The target is the bacterial RNA-binding protein KhpA: MATEKDQAFLEFVVKELVDNPKDVKVVRAVDEMGVLLTLDISAEDMGKIIGRQGNTAKAIRTLLRVVGMKNNARVNLKINEPEGGKGPASRSVDEAMEDLKV

We start from this antibody Fv, with each chain numbered sequentially: VH: EVQLVQSGAEVKKPGASVKVSCKASGYTFTILAMHWVRQAPGQGLEWIGGINLSKGRIIYRRKFQGRVTMTADTSTSTVYMELSSLRSEDTAVYYCAREFLYFLAYWGQGTLVTVSS VL: DVQVTQSPSSLSASVGDRVTITCRSSQSAQNILGQELLSWYLHKPGKAPQLLIYEASIRASGVPDRFSGSGSGTDFTLTISSLQPEDFATYYCMQKYKGRMTFGQGTKVEIK

The predicted pose of the binder on its target:
């Protein structure tokens, strides 16, 4: 069936920002708390999604809240720790990966 | 409707082990982390650890490292917490709680474990 | 190690009172994505804990609007705008930090 607009928006934005769009995976869960979008991307793309001081990820979260309000839903974003370890990364990316653990 | 149903009360002697189960329903079992939290008599809530099945990650609170093991059976949608080398101070109500985002949104009914000689 | 301290440890108040509970952490609860990984729980004897507030300020589903959360970084507040008889309980804040969860010691709220 049709992908939900919140999930489709996240997938589109993330795939346009990364070098490995085929590795982008979004899992959607819905319950009484709202919508949870859980994002997986390749390890070498993590810095592109987080951005300097997390500013790219913060912008994505802000846009998802607006998309959610248009559809009467609270949309929450979780970015999973990537599989297979880490590539070279800035300090802010290393901090973000520690924040994404379990 | 999300439901977490735990196994019944247990009475154990010091040095024994206990295994508490938490059967989940109402959601896709593998996509959200499950946590264990306890409360000893007269004490506050204490996090024991969490298991994230989709990522294959388990993190234990350091004070329980070496004594606690968390496992899951996806065929029965059940998470287990086993605590070994029991002491009287392990007497507590043990809760499983399912994470939403980074927070404990749904809780089991609790399992009383009593450790006495 | 993260230290999470609530204040006060207990309080007594009348129905209709405004109640404020504070939570202070030794580590910022804000992750690199700007999320505040701080939540509030209500716990009554013989019942499972109940999530009240998540992400510092967002009310969980079904929670009355007299409950509100505020704060950022290391300092957070739970407010009950008009205390009701059913609000007698112990309240906990919890911070998730680097995959580990730490509860405050709890605040017992008693109705006069």
């Amino acid at each position: 069936m049709a992908t939900e607009k919140d999930q489709a928006f996240l997938e589109f934005v993330v795939k346009e920002l990364v070098d490995n769009p085929k590795d982008v995976k979004v899992v959607r869960a819905v319950d009484e708390m709202g919508v949870l979008l859980t994002l997986d991307i390749s390890a070498e793309d993590m810095g592109k999604i987080i951005g300097r001081q997390g500013n790219t990820a913060k912008a994505i979260r802000t846009l998802l809240r607006v998309v959610g309000m248009k559809n009467n839903a609270r949309v929450n974003l979780k970015i999973n720790e990537p599989e297979g370890g880490k590539g070279p990364a800035s300090r802010s990316v290393d901090e973000a990966m520690e924040d994404l653990k379990v | 409707e999300v439901q977490l149903v735990q196994s019944g009360a247990e009475v154990k002697k010091p040095g024994a082990s206990v295994k508490v189960s938490c059967k989940a329903s109402g959601y896709t079992f593998t996509i959200l982390a499950m946590h264990w939290v306890r409360q000893a008599p007269g004490q506050g809530l204490e996090w024991i650890g969490g298991i994230n099945l989709s990522k294959g990650r388990i993190i234990y609170r350091r004070k329980f490292q070496g004594r606690v093991t968390m496992t899951a059976d996806t065929s029965t949608s059940t998470v287990y917490m086993e605590l070994s080398s029991l002491r009287s101070e392990d007497t507590a109500v043990y809760y499983c709680a399912r994470e939403f985002l980074y927070f404990l949104a749904y809780w089991g009914q609790g399992t009383l474990v009593t450790v006495s000689s | 190690d993260v230290q999470v301290t609530q204040s006060p440890s207990s309080l007594s108040a009348s129905v209709g009172d405004r109640v404020t509970i504070t939570c202070r952490s030794s580590q910022s609860a804000q992750n690199i994505l700007g999320q505040e990984l701080l939540s509030w729980y209500l716990h009554k004897p013989g019942k499972a804990p109940q999530l009240l507030i998540y992400e510092a300020s967002i009310r969980a589903s079904g929670v009355p609007d007299r409950f509100s959360g505020s704060g950022s970084g290391t300092d957070f507040t739970l407010t009950i705008s008009s205390l009701q008889p059913e609000d007698f309980a112990t309240y906990y804040c919890m911070q998730k930090y680097k995959g580990r969860m730490t509860f405050g010691q709890g605040t017992k709220v008693e109705i006069k």

All the structures and binding outcomes here are computational predictions, and none has been measured.

Our first mutant is heavy-chain K55R, and predicted binding is essentially unchanged. The lysine forms a salt bridge with target Asp40, rests against target Asn80 and hydrogen-bonds to the backbone of target Glu81. Arginine does all of this and adds a salt bridge to target Glu83, while heavy-chain Asn52 loses touch with target Val102. Either positive side chain seems to serve here, and the starting design remains our baseline.

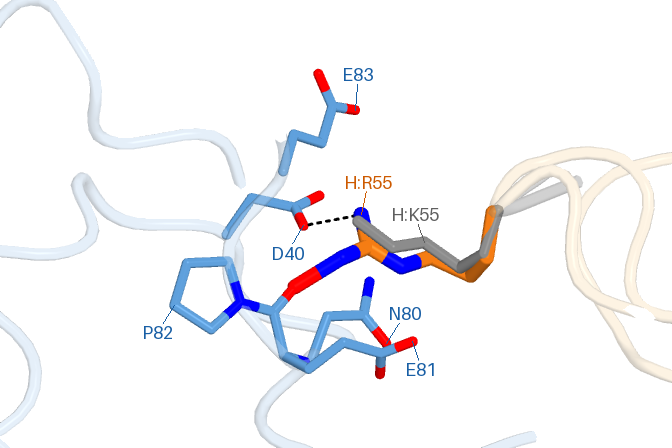
Heavy-chain K55R beside target Asp40, Asn80, Glu81 and Glu83, with the old side chain in gray, the new one in orange and target residues in blue. Dashes in these pictures mark polar contacts in a single prediction; the text follows the consensus of the predictions, so the two can differ.

With heavy-chain F100Y, predicted affinity decreases. In CDR-H3, the phenylalanine lies against target Asp31, Met33 and Leu36. Tyrosine keeps the latter two and hydrogen-bonds to target Asn76, but lets go of the aspartate. Burying a hydroxyl means stripping water from it, and the new bond may not repay that cost. We keep the phenylalanine.

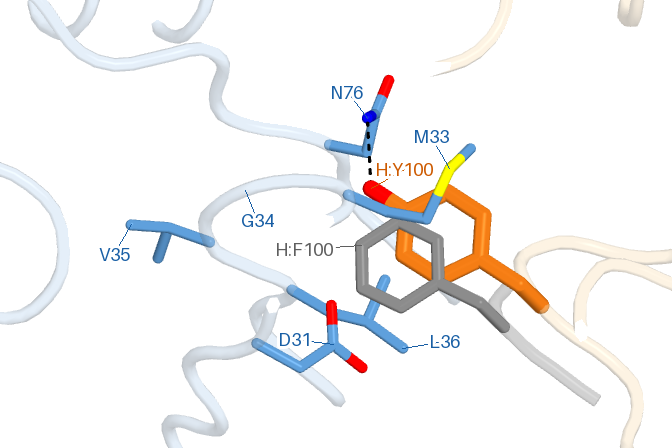
Heavy-chain F100Y among target Asp31, Met33, Leu36 and Asn76.

Next is light-chain Q30E+L33F, which is predicted to improve binding. In CDR-L1, Leu33 touches target Ala57 and Ile79, and its backbone hydrogen-bonds to target Arg61. Phenylalanine preserves these contacts and also reaches target Met46 and Ile50, suggesting that the ring fills a hydrophobic patch more completely. Light-chain Glu30 only grazes target Lys58, where the glutamine has no lasting contact. This mutant cannot separate the two substitutions, and both enter the baseline.

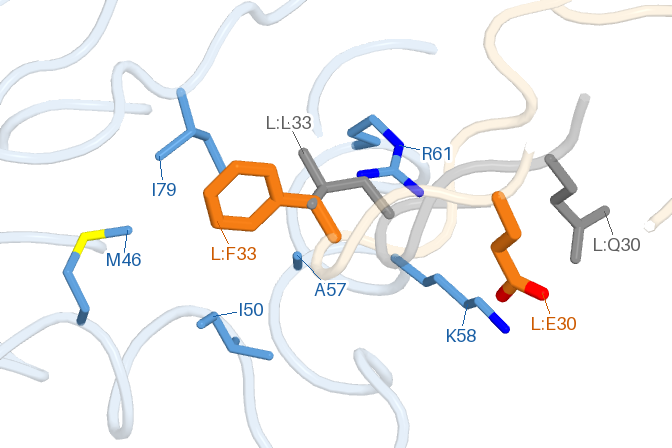
Light-chain Q30E+L33F with target Met46, Ile50, Ala57, Lys58 and Ile79.

For heavy-chain I51M+L101K, the predicted effect is negative. Heavy-chain position 51 makes no stable contact with either side chain. Leu101, in CDR-H3, nestles against the target's strand residues Leu36, Asn76 and Lys78. Lysine there gains hydrogen bonds but stops packing against target Lys78, and a positive charge so near another is plausibly unwelcome. The baseline stays as it is.

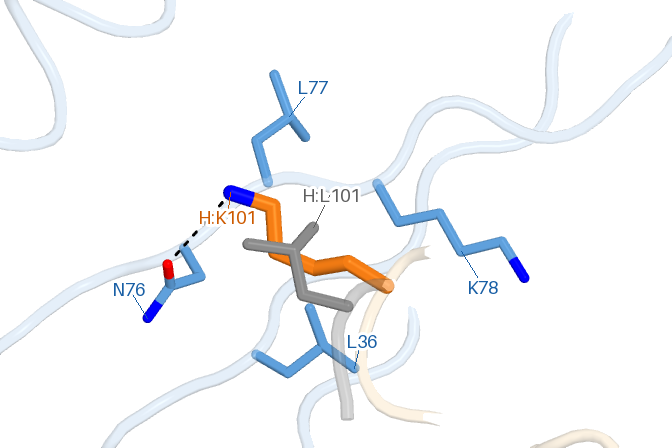
Heavy-chain L101K against target Leu36, Asn76 and Lys78.

Now take heavy-chain R98H with light-chain F33W: predicted binding is much weaker. Tryptophan touches the same target residues as phenylalanine. The histidine, however, gives up the arginine's salt bridge to target Asp31, and the neighboring bridge from heavy-chain Glu99 to target Lys78 disappears too. Those lost charge pairs are a likely explanation, although we cannot clear the bulkier ring of blame. Neither substitution is kept.

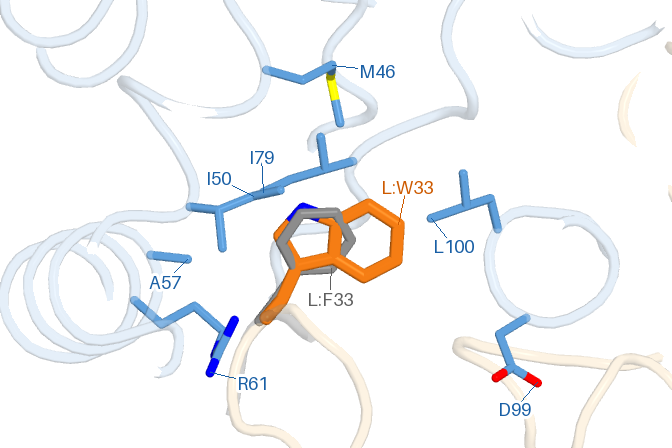
Light-chain F33W among target Met46, Ile50, Ala57, Arg61 and Ile79.

The mutant combining heavy-chain F100L+L101M+Y106K with light-chain I58Y is far less likely to bind, by the model. Heavy-chain Tyr106 holds the target loop from Asp31 to Met33 through packing and hydrogen bonds, whereas lysine merely brushes target Glu32. Heavy-chain Leu100 lacks the ring's contacts with target Leu36 and Asn76, and heavy-chain Met101 misses target Lys78. Salt bridges to target Asp40 and Lys78 also go. Gains such as a hydrogen bond from light-chain Tyr58 to target Arg65 apparently cannot compensate, and we discard the set.

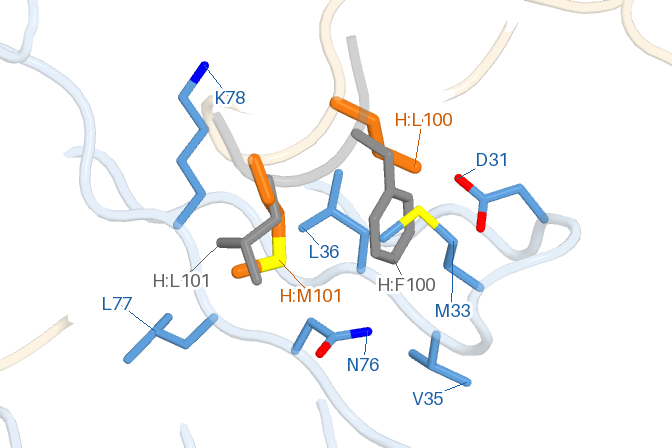
Heavy-chain F100L+L101M with target Asp31, Met33, Leu36, Asn76 and Lys78.

Moving to heavy-chain L32H, we find that predicted affinity increases. This CDR-H1 leucine only skims target Leu36, and histidine adds similarly faint contacts with target Ala29 and Asp31. Elsewhere, heavy-chain Ile31 settles against target Ala29, and light-chain Glu55 pairs with target Arg61. The histidine's own contacts hardly explain the gain, so its effect may be indirect. It joins the baseline.

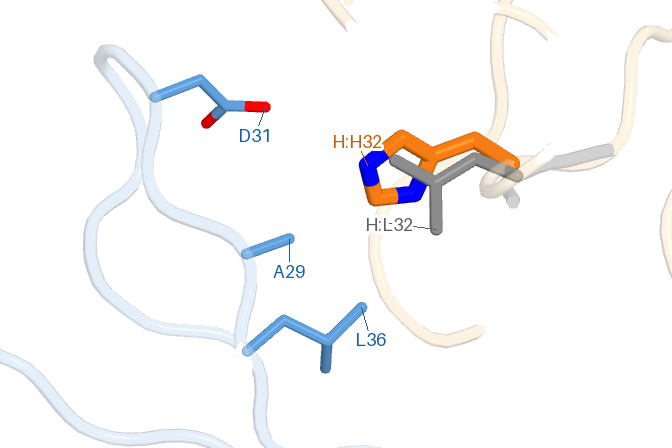
Heavy-chain L32H near target Ala29, Asp31 and Leu36.

Heavy-chain H35N+G50K+F100L together with light-chain Q35P is predicted to impair binding severely. No reliable bound arrangement emerges, so we can inspect only the old contacts. Heavy-chain His35 and, faintly, Gly50 touch target Val102, while heavy-chain Phe100 meets target Met33 and Asn76. Light-chain Gln35 leans on target Arg61 and hydrogen-bonds to the backbone of target Leu77. Lysine may be too large for a glycine's space, and proline may distort its loop, but the cause is unresolved. We stay with the baseline.

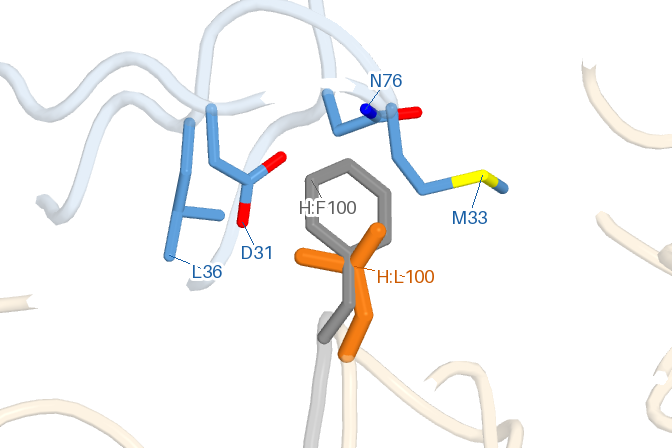
Heavy-chain F100L shown with target Asp31, Met33, Leu36 and Asn76.

With heavy-chain F100R alone, predicted binding is weaker. Arginine still touches target Met33, trades packing on target Asn76 for a hydrogen bond, and forms a salt bridge with target Asp31. Other contacts slip, including the bridge from heavy-chain Lys55 to target Asp40. As with tyrosine, new polar bonds seem a poor exchange for a plain aromatic ring, so phenylalanine stays.

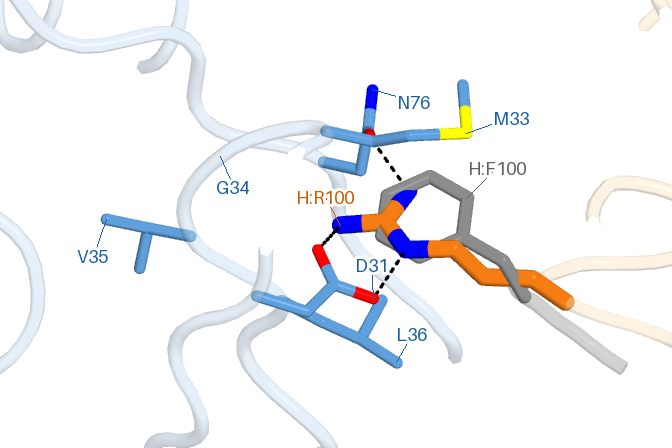
Heavy-chain F100R beside target Asp31, Met33, Leu36 and Asn76.

When heavy-chain R57G is paired with light-chain A60W, predicted affinity decreases sharply. Glycine removes a CDR-H2 salt bridge to target Glu81, though it also ends a close approach to the like-charged target Lys101. Tryptophan sits on target Met33, as the alanine does. Meanwhile heavy-chain Glu99 and Tyr102 both lose target Lys78. A looser CDR-H2 or crowding by the large ring could be responsible, and we carry neither forward.

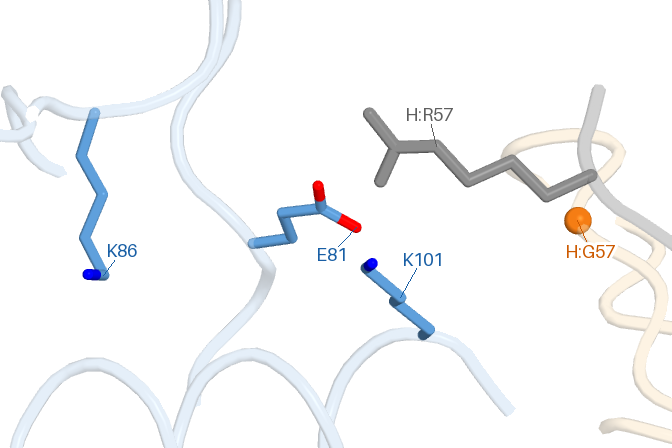
Heavy-chain R57G near target Glu81, Lys86 and Lys101.

Light-chain F33L restores the starting residue, and the predicted effect is negative. Leucine retains target Ala57 and Ile79 and the backbone bond to target Arg61, but falls short of target Met46, Ile50 and Leu100. Because light-chain Glu30 is still present, this mutant isolates the value of the ring, which probably comes from covering more hydrophobic surface. The baseline keeps phenylalanine.

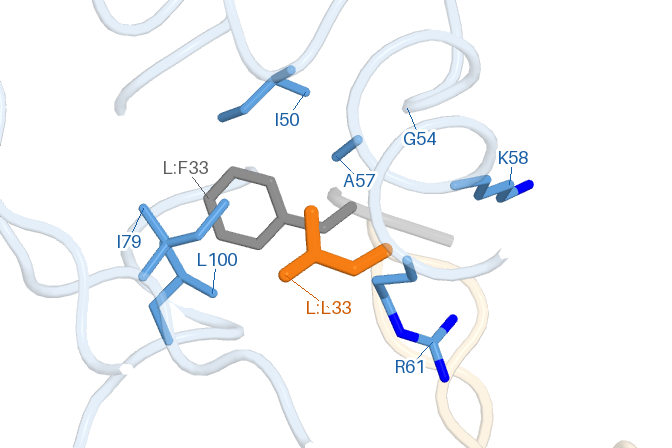
Light-chain F33L among target Ile50, Ala57, Arg61, Ile79 and Leu100.

By the model, heavy-chain N52L+R57T+L101V with light-chain Y97F is less likely to bind. Threonine forfeits the arginine's salt bridge to target Glu81, and the shorter valine no longer reaches target Leu36. Heavy-chain Leu52 only grazes target Val102, which the asparagine contacts more fully. Light-chain position 97 stays marginal with either ring. Several small losses may be adding up, and the baseline is unchanged.

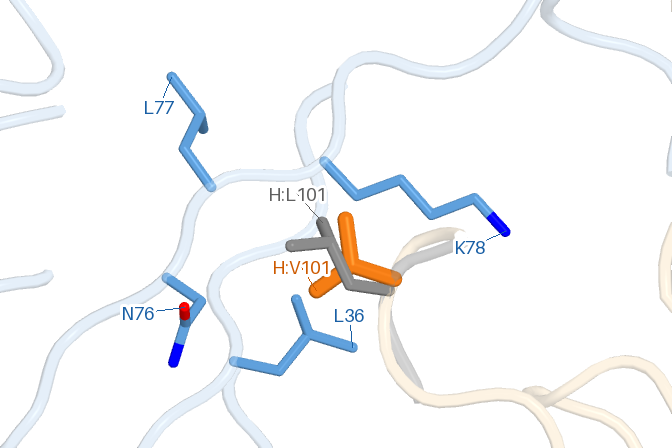
Heavy-chain L101V against target Leu36, Asn76 and Lys78.

Now consider heavy-chain K55R with light-chain I58T+K96E+Y97H, for which predicted binding is stronger. The binder shifts on the target. Arginine keeps the lysine's contacts with target Asp40 and Asn80 and adds a hydrogen bond to the backbone of target Glu81. That glutamate now also meets light-chain Phe33, but loses its bridge to heavy-chain Arg57. Light-chain positions 96 and 97 release the target's C-terminal tail, and light-chain Thr58 just reaches target Arg74.

Since K55R alone makes no real difference in the starting design, the gain may depend on the combination or on the new orientation. All four substitutions pass into the baseline.

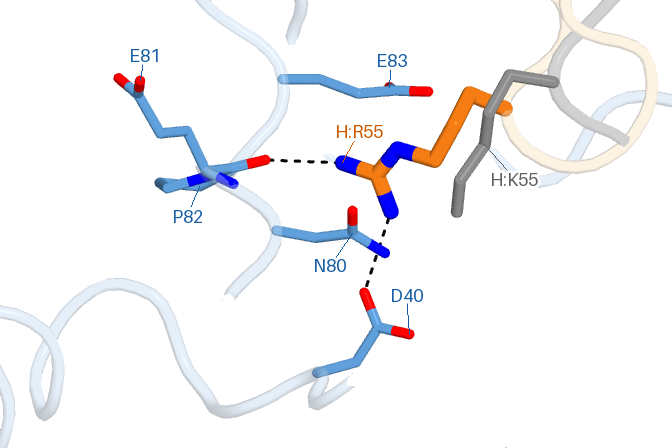
Heavy-chain K55R with target Asp40, Asn80, Glu81, Pro82 and Glu83.

Heavy-chain R55Y+R98Y is predicted to impair binding. The binder shifts again. Heavy-chain Tyr55 hydrogen-bonds to target Asp40 and Asn80 and lies along target Gly85 to Gly87, while heavy-chain Tyr98 finds no steady partner. The salt bridges to target Asp40 and Asp31 are both gone, which suggests that extra neutral contacts do not replace these charge pairs. We retain both arginines.

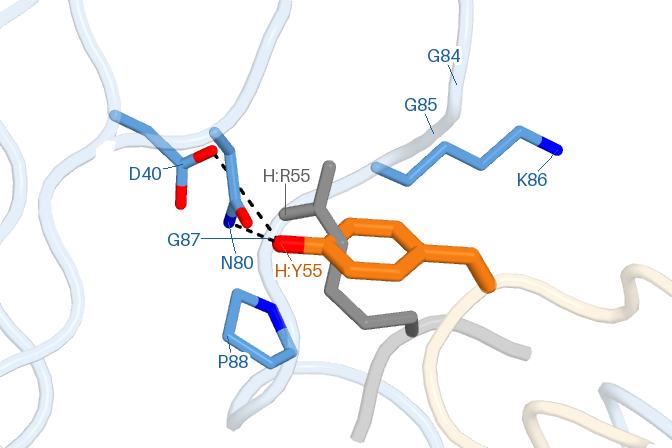
Heavy-chain R55Y beside target Asp40, Asn80 and the stretch from Gly84 to Pro88.

For heavy-chain R55N with light-chain F33P, the predicted effect is strongly negative. Asparagine loses target Asp40 and Asn80 and scarcely reaches target Glu81. With the binder repositioned, proline touches target Gly54 and Lys58 instead of the hydrophobic patch, and the backbone bond to target Arg61 vanishes. Removing a charged anchor and an aromatic one together plausibly explains the size of the drop. Neither substitution is adopted.

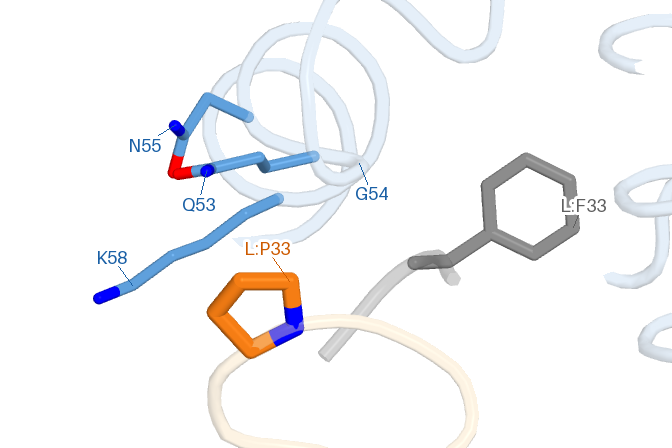
Light-chain F33P near target Gly54 and Lys58, with the old binder laid onto the new pose.

The best design overall therefore carries heavy-chain L32H+K55R and light-chain Q30E+L33F+I58T+K96E+Y97H. Its predicted binding is much stronger than that of the starting design, and its interface is modelled with confidence.

Here is its sequence: VH: EVQLVQSGAEVKKPGASVKVSCKASGYTFTIHAMHWVRQAPGQGLEWIGGINLSRGRIIYRRKFQGRVTMTADTSTSTVYMELSSLRSEDTAVYYCAREFLYFLAYWGQGTLVTVSS VL: DVQVTQSPSSLSASVGDRVTITCRSSQSAENIFGQELLSWYLHKPGKAPQLLIYEASTRASGVPDRFSGSGSGTDFTLTISSLQPEDFATYYCMQEHKGRMTFGQGTKVEIK

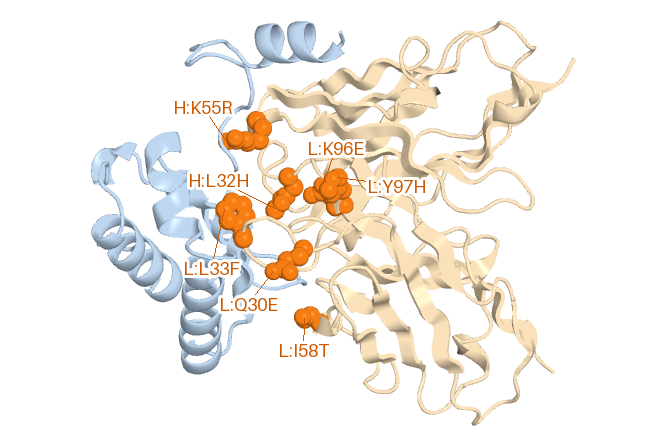
The whole final complex, with the target in pale blue, the binder in pale orange and side chains that differ from the start as orange spheres.

So what does KhpA want from a binder? The predictions favor phenylalanine at light-chain position 33, covering target Met46, Ile50, Ala57 and Ile79, and another at heavy-chain position 100, against target Met33 and Asn76. They also prefer histidine to leucine at heavy-chain position 32, at the edge of the interface. Single substitutions support each of these choices.

The evidence for the rest comes mainly from combined mutants and is less certain. It favors heavy-chain Leu101 on the target's strands and heavy-chain Tyr106 along the target loop from Asp31 to Met33. Around them it favors complementary charges: heavy-chain Arg98 facing target Asp31, heavy-chain Glu99 facing target Lys78, and arginine or lysine at heavy-chain position 55 facing target Asp40. Contacts with the very end of the target's tail appear dispensable.

The predictions argue against shrinking the ring at light-chain position 33, putting polar groups at heavy-chain position 100 and probably 101, and giving up those salt bridges, even when the replacement brings new hydrogen bonds.